# Editing a nanobody against a helical face of a Microcystis protein

The target was a Microcystis protein described as a specificity determinant for HsdM and HsdR, possibly just one domain of it. The site was a mostly helical surface mixing hydrophobic and polar side chains.

Target sequence: MPLPSQLTALVERIDRELDRLESDGREAIKIGTDLLNRFPDNFTLIQLMAFVNTSLFYADRARNQIRERVESVDRSEPTPANLQEAGEDISIELGRILETRIRVTQVKNRLEGLR

Starting nanobody (VHH): QVQLQESGGGLVQAGGSLRLSCTTSGFTESIPLISWFRQAPGEEREFVGAIMIYDGTTYYADSVKGRFTISRDNAKNTFYLQMNSLKTEDTAVYYCAAESEDPGGGREKTYWGQGTQVTVSS

The two are predicted to dock like this:
């Protein structure tokens, strides 16, 4: 039985947000590395780099967690209650992902401004 | 609840070596960065070096590059600052610090240890 379209839409949005997070994060690392080659003692740059690095590891874990949550529903015979619970769990994680992506994008923009 | 404790400081002759330790405890959140700073009397704290927790990348101030090395215990609760070819200018109180994972998000915080004195005599 295919998953409900509303659950599928949440997962697709999460995938897009994680892709954006990873893209912005990788770009931030490139910019930050170049800046640190020129300003190696700048602790603020090191802090920003550490945040982006941590956010990228979070994104990897979040993608796996969502995959596992979806697979657990797909394996069982879903009831309306089980589907609602999965949707709530995934929606909570989407909120955390959005917050992290926004912060990573802000760090990328800040690093771009320091070039 | 978050605690950092430095140890290993002492008196050493110029050209000598010391190994500082930073033991971490009480963290309930992810810690992306462990750093070392030093402060000589009458001066501001000066960045010495840092290690990123997740990939082990290290950074060093130019004044210590090539002489100091940051490393991590396999148990991952202790970080070291190996100080070689010490100079009288390295005399300072050395601090380790942990950075929270949420810089710029309104909840960022730096946690400091109490410091350990390093004195380099000529």
């Amino acid at each position: 039985m295919p998953l409900p379209s509303q659950l599928t839409a949440l997962v697709e949005r999460i995938d897009r947000e994680l892709d954006r997070l990873e893209s912005d994060g990788r770009e931030a690392i490139k910019i930050g590395t170049d800046l640190l080659n020129r300003f190696p003692d700048n602790f603020t740059l090191i802090q920003l780099m550490a945040f982006v690095n941590t956010s990228l590891f979070y994104a990897d874990r979040a993608r796996n967690q969502i995959r596992e949550r979806v697979e657990s529903v797909d394996r069982s015979e879903p009831t309306p209650a089980n589907l609602q619970e999965a949707g709530e769990d995934i929606s909570i994680e989407l909120g955390r992902i959005l917050e992290t992506r926004i912060r990573v994008t802000q760090v990328k923009n800040r690093l771009e401004g320091l070039r | 609840q978050v605690q950092l404790q430095e140890s290993g400081g002492g008196l050493v002759q110029a050209g000598g070596s010391l190994r500082l330790s930073c033991t971490t405890s009480g963290f309930t959140e992810s810690i992306p960065l462990i750093s070392w700073f030093r402060q000589a009397p009458g001066e501001e704290r000066e960045f010495v070096g840092a290690i990123m927790i997740y990939d082990g990348t290290t950074y060093y101030a130019d004044s210590v590059k090539g002489r100091f090395t940051i490393s991590r215990d396999n148990a991952k609760n202790t970080f070291y600052l190996q100080m070689n070819s010490l100079k009288t200018e390295d005399t300072a109180v050395y601090y380790c610090a942990a950075e929270s994972e949420d810089p710029g998000g309104g909840r960022e915080k730096t946690y400091w240890g109490q410091g350990t004195q390093v004195t380099v005599s000529s």

All the structures and changes in binding described here came from prediction, with no measurement behind them. Numbering runs sequentially along each chain and follows no antibody scheme.

In the starting model, binder residues L33, S35, F37, F47 and E99 surrounded target F43. CDR2 lay alongside, with M52 against target M49, A50 and N53, Y54 against target T54 and F57, and Y59 against target L36 and I46. Each variant was made from, and compared with, the best design so far, called the template.

## Around target F43 and along CDR2

The first variant, L33F/D102S, was disfavored by the calculation. In CDR1, L33 had nestled among target F43, I46, Q47 and A50, while D102 in CDR3 only grazed target R103. The variant could not be placed reliably on the target. A rigid ring may have been too bulky for the leucine's space, though the two edits were not tested separately.

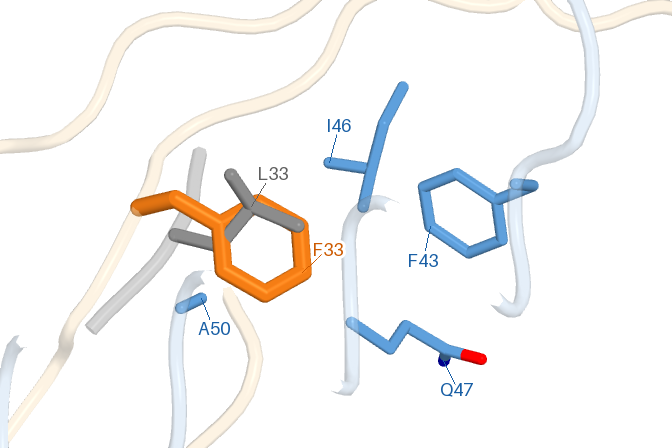
L33F beside target F43, I46, Q47 and A50, with the old side chain gray, the new one orange and target residues blue. Dashes in these pictures mark polar contacts in a single prediction; the text goes by what most predictions agree on, which may be fewer bonds.

S35L, in CDR1, was strongly disfavored. The small serine had sat against target F43, and the leucine version had no trustworthy pose. Leucine usually suits an aromatic neighbor, but this ring was already surrounded and there was probably little room to add more.

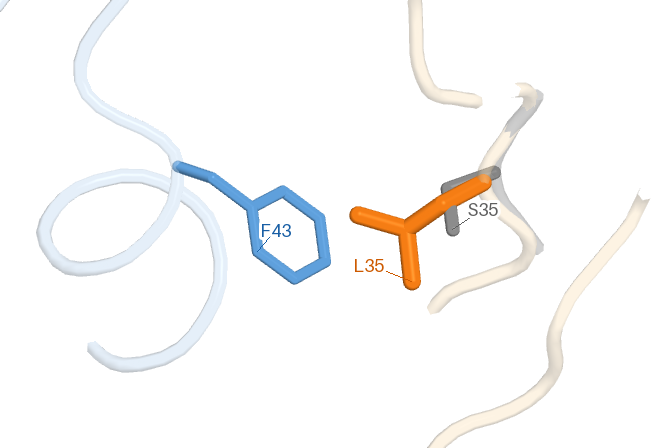
S35L laid onto the template's pose, next to target F43.

The calculation also strongly disfavored M52I in CDR2. Methionine had lain across target M49, A50 and N53, and no dependable complex emerged with isoleucine. Exchanging a flexible chain for one that branches near the backbone may have been awkward in this template's loops.

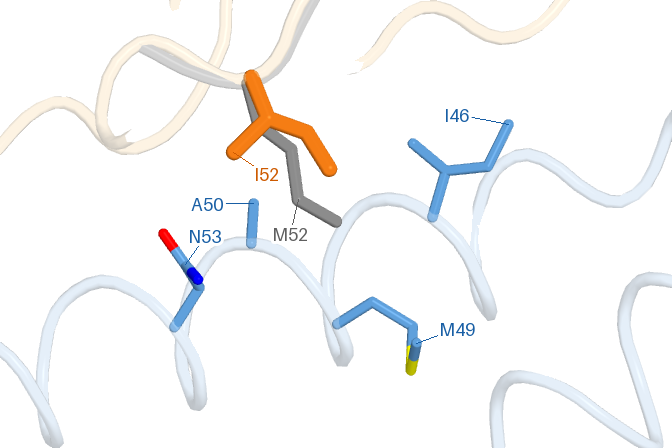
M52I overlaid on the template's pose, with target I46, M49, A50 and N53.

Y54R/D102E was heavily disfavored. Binder Y54 had rested on target T54 and F57, whereas D102 had only its marginal contact with target R103. The new pose was uncertain. Replacing an aromatic ring with a charge beside F57 seems the likelier cause, but neither edit was isolated.

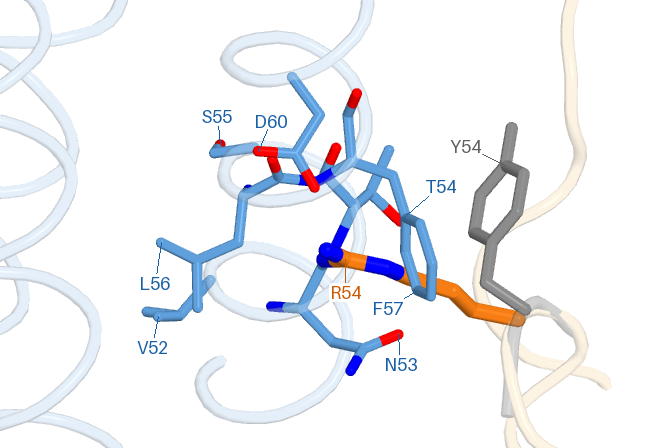
Y54R laid onto the template's pose, near target N53, T54 and F57.

A50F, in the binder's CDR2, was disfavored by a wide margin. The alanine had just brushed target I46, and the phenylalanine variant found no convincing placement. A light contact need not mean that there is a cavity to fill, and the ring probably crowded its neighbors.

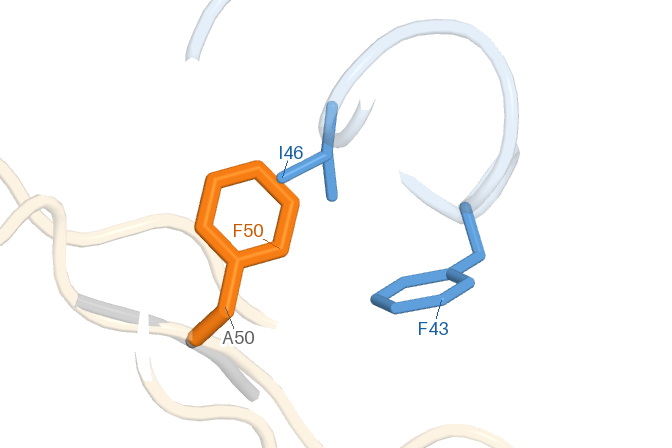
A50F superposed on the template's pose, beside target F43 and I46.

## CDR3 and the patch around target F51

E99D/E101F, both in CDR3, was strongly favored and became the template. The shorter D99 kept the hydrogen bond to target Q47 but no longer leaned on target F43. Where E101 had skimmed target F51 and T54, F101 settled against both and reached S55 and Y58. An aromatic ring plausibly suited this partly aromatic patch, although the gain belongs to the pair of edits.

The surroundings shifted too. Binder P103 met target Y58, binder E108 formed a salt bridge with target R103, and binder M52 traded target N53 for I46. Hydrogen bonds were lost between binder D55 and target N53, and between binder D62 and target D41.

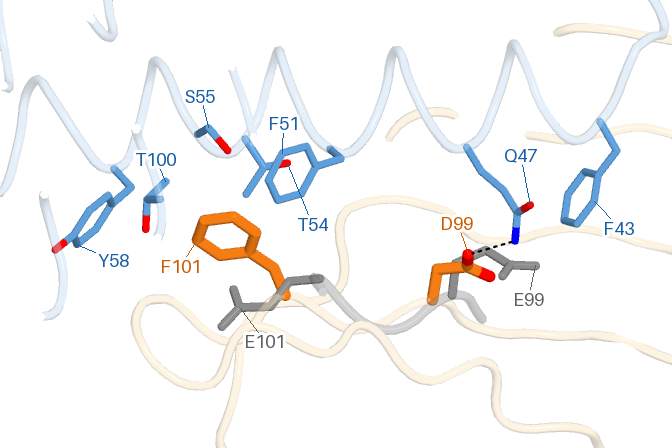
E99D/E101F with target F43, Q47, F51, T54, S55 and Y58.

## Beside target I46

S35N/A50R was strongly disfavored by the calculation. Both edits enlarged small binder residues, S35 next to target F43 and A50 at the edge of target I46, and the resulting pose was unreliable. Crowding is a reasonable guess, as is the cost of burying polar groups against a hydrophobic surface.

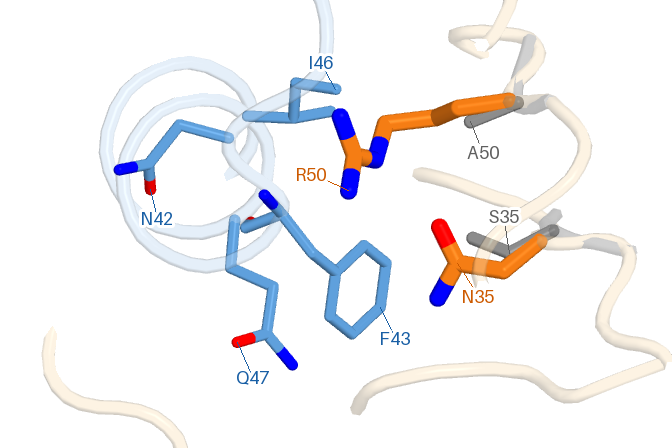
S35N/A50R laid onto the template's pose, with target N42, F43, I46 and Q47.

A50V alone was strongly disfavored as well. Alanine's faint contact with target I46 again gave way to an uncertain complex. With phenylalanine and valine each disfavored as single edits, binder position 50 appeared to have little space beyond a methyl group.

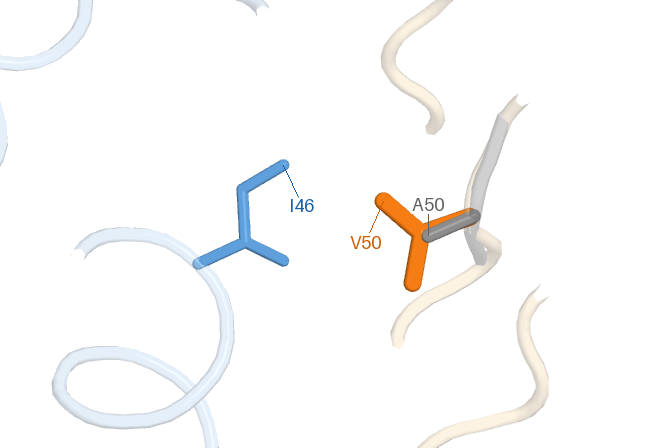
A50V overlaid on the template's pose, next to target I46.

## CDR1 and the outer reach of CDR3

The calculation favored P32S in CDR1, and the edit was carried forward. Serine touched target A50 and T54 just as proline had, while binder M52 moved from target I46 back to N53. These contacts do not really explain the gain. Removing proline's backbone constraint may have let the loop sit more comfortably.

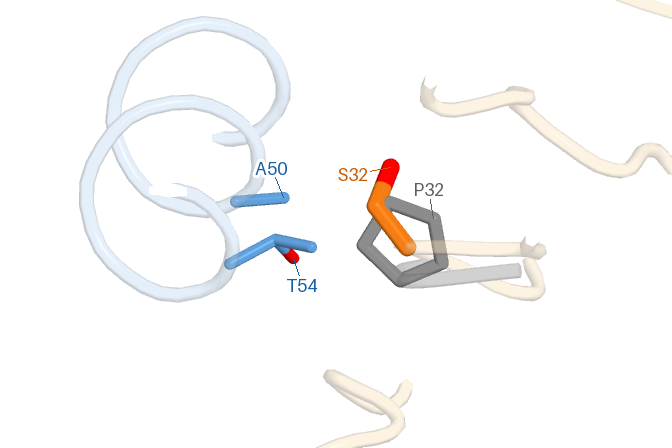
P32S against target A50 and T54.

G105Y/E108Y, in CDR3, was disfavored. G105 had made no consistent contact, and its replacement only grazed target R103. E108 had lain against target F51 and paired with R103, whereas Y108 contacted and hydrogen-bonded to target Q47. That bond may not have repaid the lost charge pair, and losing glycine's flexibility could also have mattered.

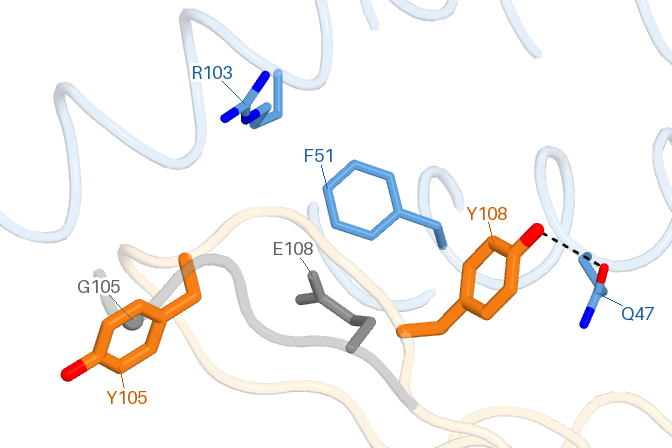
G105Y/E108Y with target Q47, F51 and R103.

Y54T/P103H/G104Q was heavily disfavored. In the template, binder Y54 covered target T54 and F57, P103 leaned on target Y58, and G104 brushed target R96, E99 and T100. With no credible pose for the variant, the cause remained open. Less coverage of F57 and a reshaped CDR3 turn are both plausible.

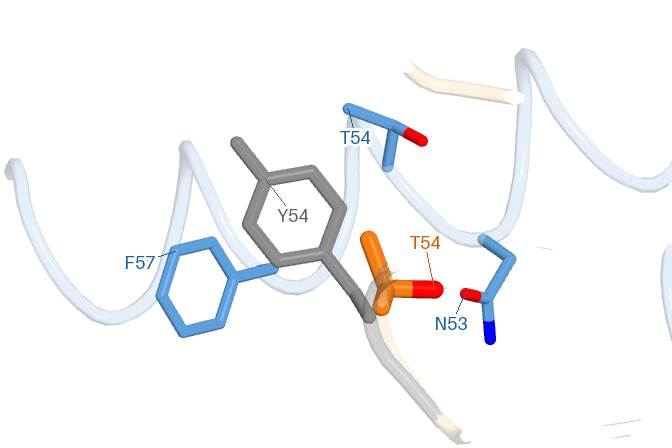
Y54T superposed on the template's pose, near target N53, T54 and F57.

The calculation strongly disfavored L33G/F101Q/T110Y. It removed the leucine lodged among target F43, I46, Q47 and A50, replaced the ring on the target's F51 patch, and enlarged a CDR3 residue that had scarcely reached target Q47. No reliable complex resulted. Glycine may have left a hole at the center of the interface, though any of the edits could have contributed.

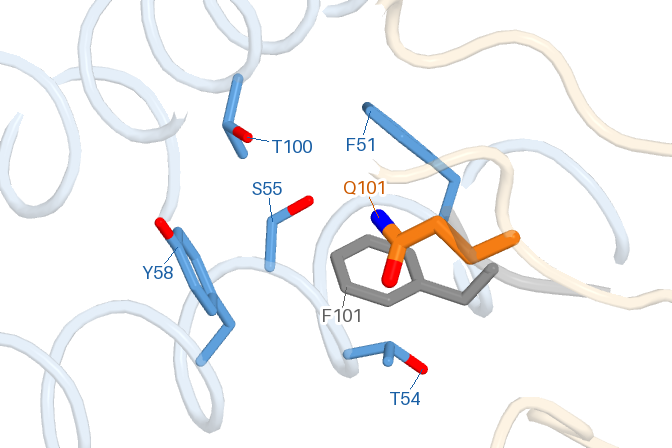
F101Q laid onto the template's pose, with target F51, T54, S55 and Y58.

## The helix from target M49 to Y58

S30L/M52I/D55S was favored and became the template. In CDR1, S30 had made no lasting contact, but L30 reached target T54 and F57. In CDR2, I52 kept methionine's contacts with target M49, A50 and N53. D55, which hydrogen-bonded to N53 in the outgoing template, became a serine that hardly touched it.

The added hydrophobic contact is an attractive explanation, though it was not isolated. M52I had been strongly disfavored alone in the starting design, so its effect apparently depended on the residues around it.

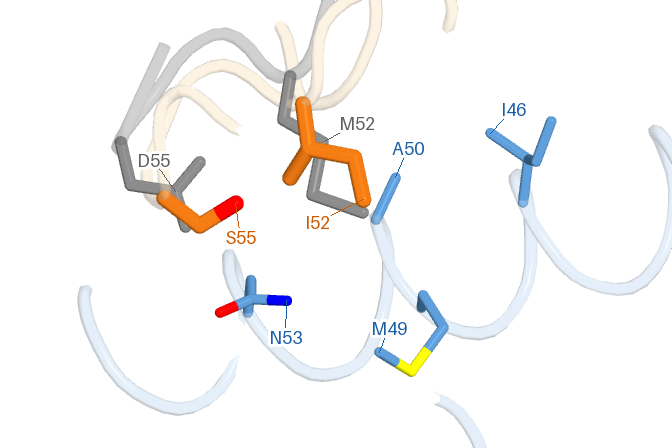
M52I/D55S beside target I46, M49, A50 and N53.

L30V/I52H/G106Y was disfavored by the calculation. The shorter V30 lost target F57 and only skimmed T54. H52 hydrogen-bonded to target T54 and the backbone of target A50 and stayed against A50 and N53, but gave up M49. Binder S32 also lost target A50, while Y106 in CDR3 grazed target R103 as glycine had. The new hydrogen bonds seemingly did not make up for the lost nonpolar contact.

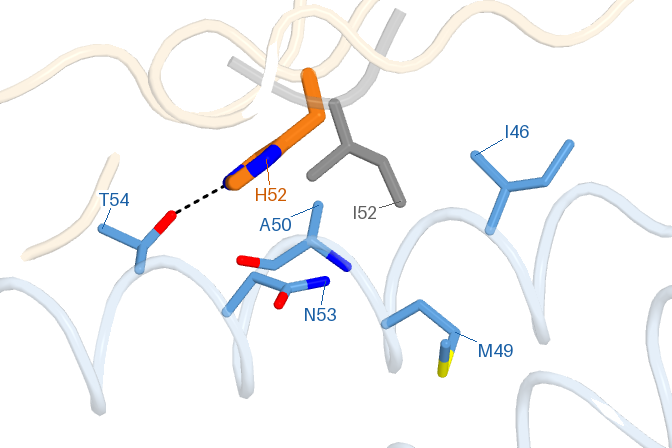
I52H with target M49, A50, N53 and T54.

The single edit S32N was disfavored. Asparagine touched the same target residues as serine, A50 and T54, so the contacts offered no clear reason. A larger polar group may have been costly to bury without a hydrogen-bond partner.

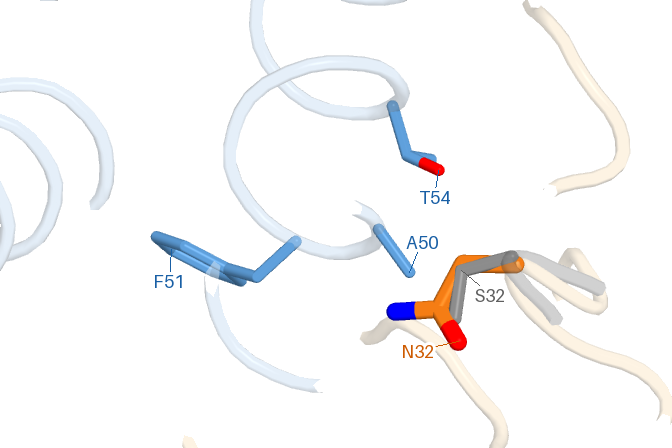
S32N near target A50, F51 and T54.

The calculation disfavored S32Y/I52M too. Y32 added target F51 to serine's contacts, M52 touched target I46 in place of N53, and binder D99 drew against target Q47. Meanwhile binder L30 lost target F57, and binder F101 lost target S55 and Y58. The bulky tyrosine may have gained its contact by displacing its neighbors from the helix.

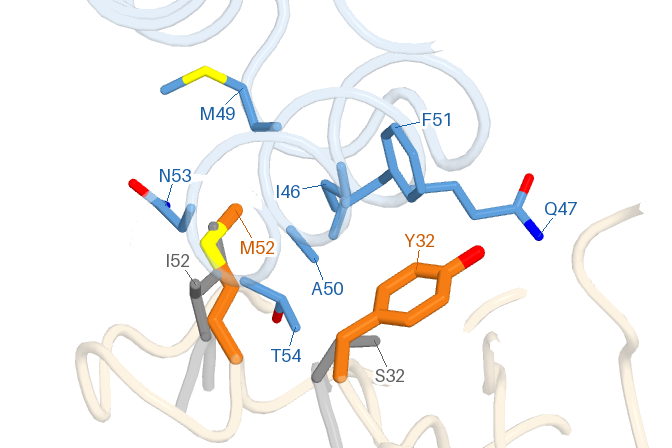
S32Y/I52M with target I46, M49, A50, F51, N53 and T54.

I52F/F101N was strongly disfavored. F52 kept isoleucine's partners and added target I46, and binder D62 regained a backbone hydrogen bond with target D41. N101 held only target F51, giving up T54, S55 and Y58. The cost could have come from uncovering that patch with no compensating CDR3 contacts, from the larger ring at 52, or from both.

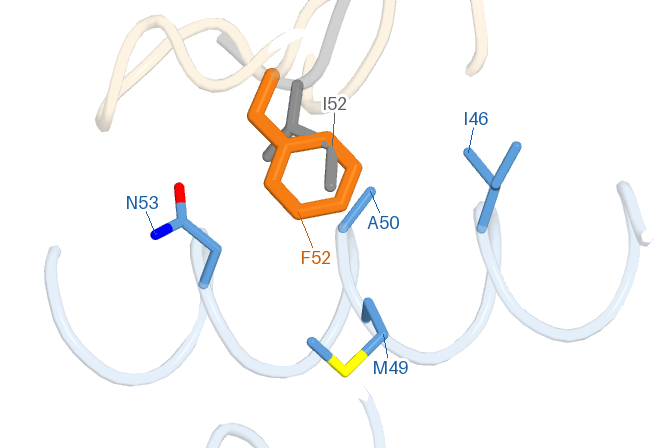
I52F against target I46, M49, A50 and N53.

F101E was about neutral in the calculation, and the template kept F101. Of the ring's partners, glutamate retained only target T54, and binder P103 left target Y58. In exchange, binder D102 formed a salt bridge with target R96, P103 made a backbone hydrogen bond with target T100, and binder Y54 met target N53. CDR3 seems to have found a polar arrangement of similar predicted worth, so a ring at 101 was not indispensable.

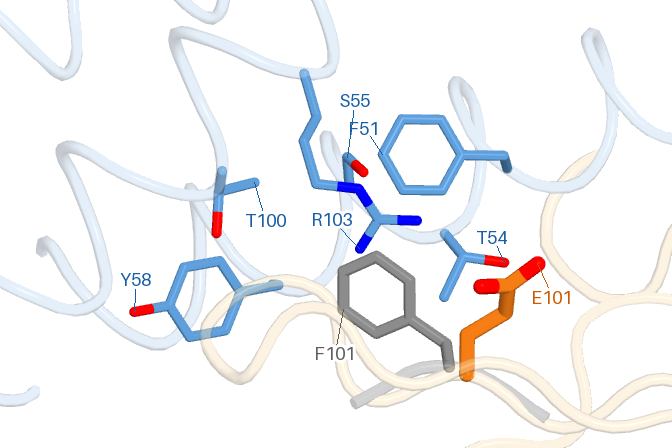
F101E with target F51, T54, S55, Y58, T100 and R103.

L30T/S32I/S55T was disfavored. T30 lost leucine's hold on target T54 and F57, while I32 added target F51. Binder T55 rested on target N53, which binder I52 no longer reached. The edits were not separated, but the result fit the earlier variants that shortened position 30 or enlarged serine 32.

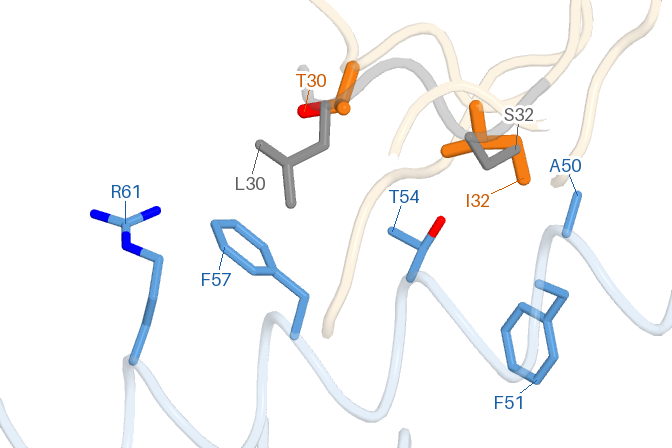
L30T/S32I near target A50, F51, T54, F57 and R61.

## The whole interface

The best design overall was the template produced by S30L/M52I/D55S. It carried S30L/P32S/M52I/D55S/E99D/E101F relative to the start, over which it was strongly favored, and its interface was predicted with confidence.

Final sequence: QVQLQESGGGLVQAGGSLRLSCTTSGFTELISLISWFRQAPGEEREFVGAIIIYSGTTYYADSVKGRFTISRDNAKNTFYLQMNSLKTEDTAVYYCAADSFDPGGGREKTYWGQGTQVTVSS

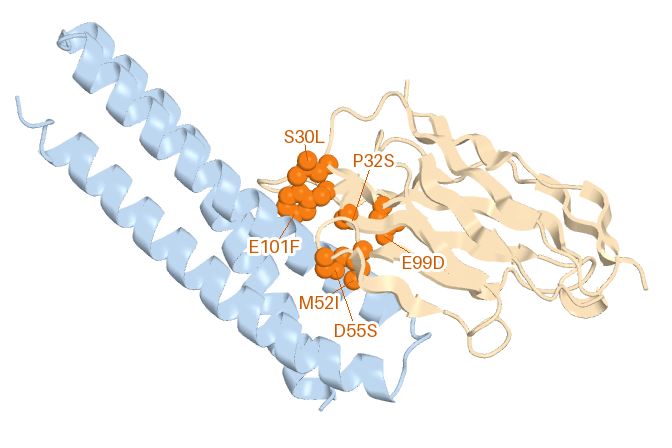
The final complex, with the target pale blue, the binder pale orange and side chains that differ from the start as orange spheres.

The predictions favored a snug, mostly hydrophobic cover along the target from F43 to Y58. Around target F43 and I46, that meant binder L33 and the aromatics F37, F47 and Y59, with small residues at binder positions 35 and 50. Farther along, it meant an aliphatic residue at binder 52, chosen together with its neighbors, a serine at 32, and binder L30 and Y54 over target T54 and F57.

In CDR3, the favored arrangement had D99 hydrogen-bonded to target Q47, with F101, P103 and E108 covering the patch formed by target F51 and Y58. Glutamate at 101 was a comparable alternative, accompanied by new polar contacts from the loop.

On these predictions, the clearest things to avoid were added bulk at binder 35 or 50 and a larger residue in place of S32. Replacing L33, Y54 or E108, or shortening L30, was also disfavored, though always alongside other edits. Several variants gained a contact or hydrogen bond and were still disfavored, so each addition is best weighed against what the neighboring residues give up.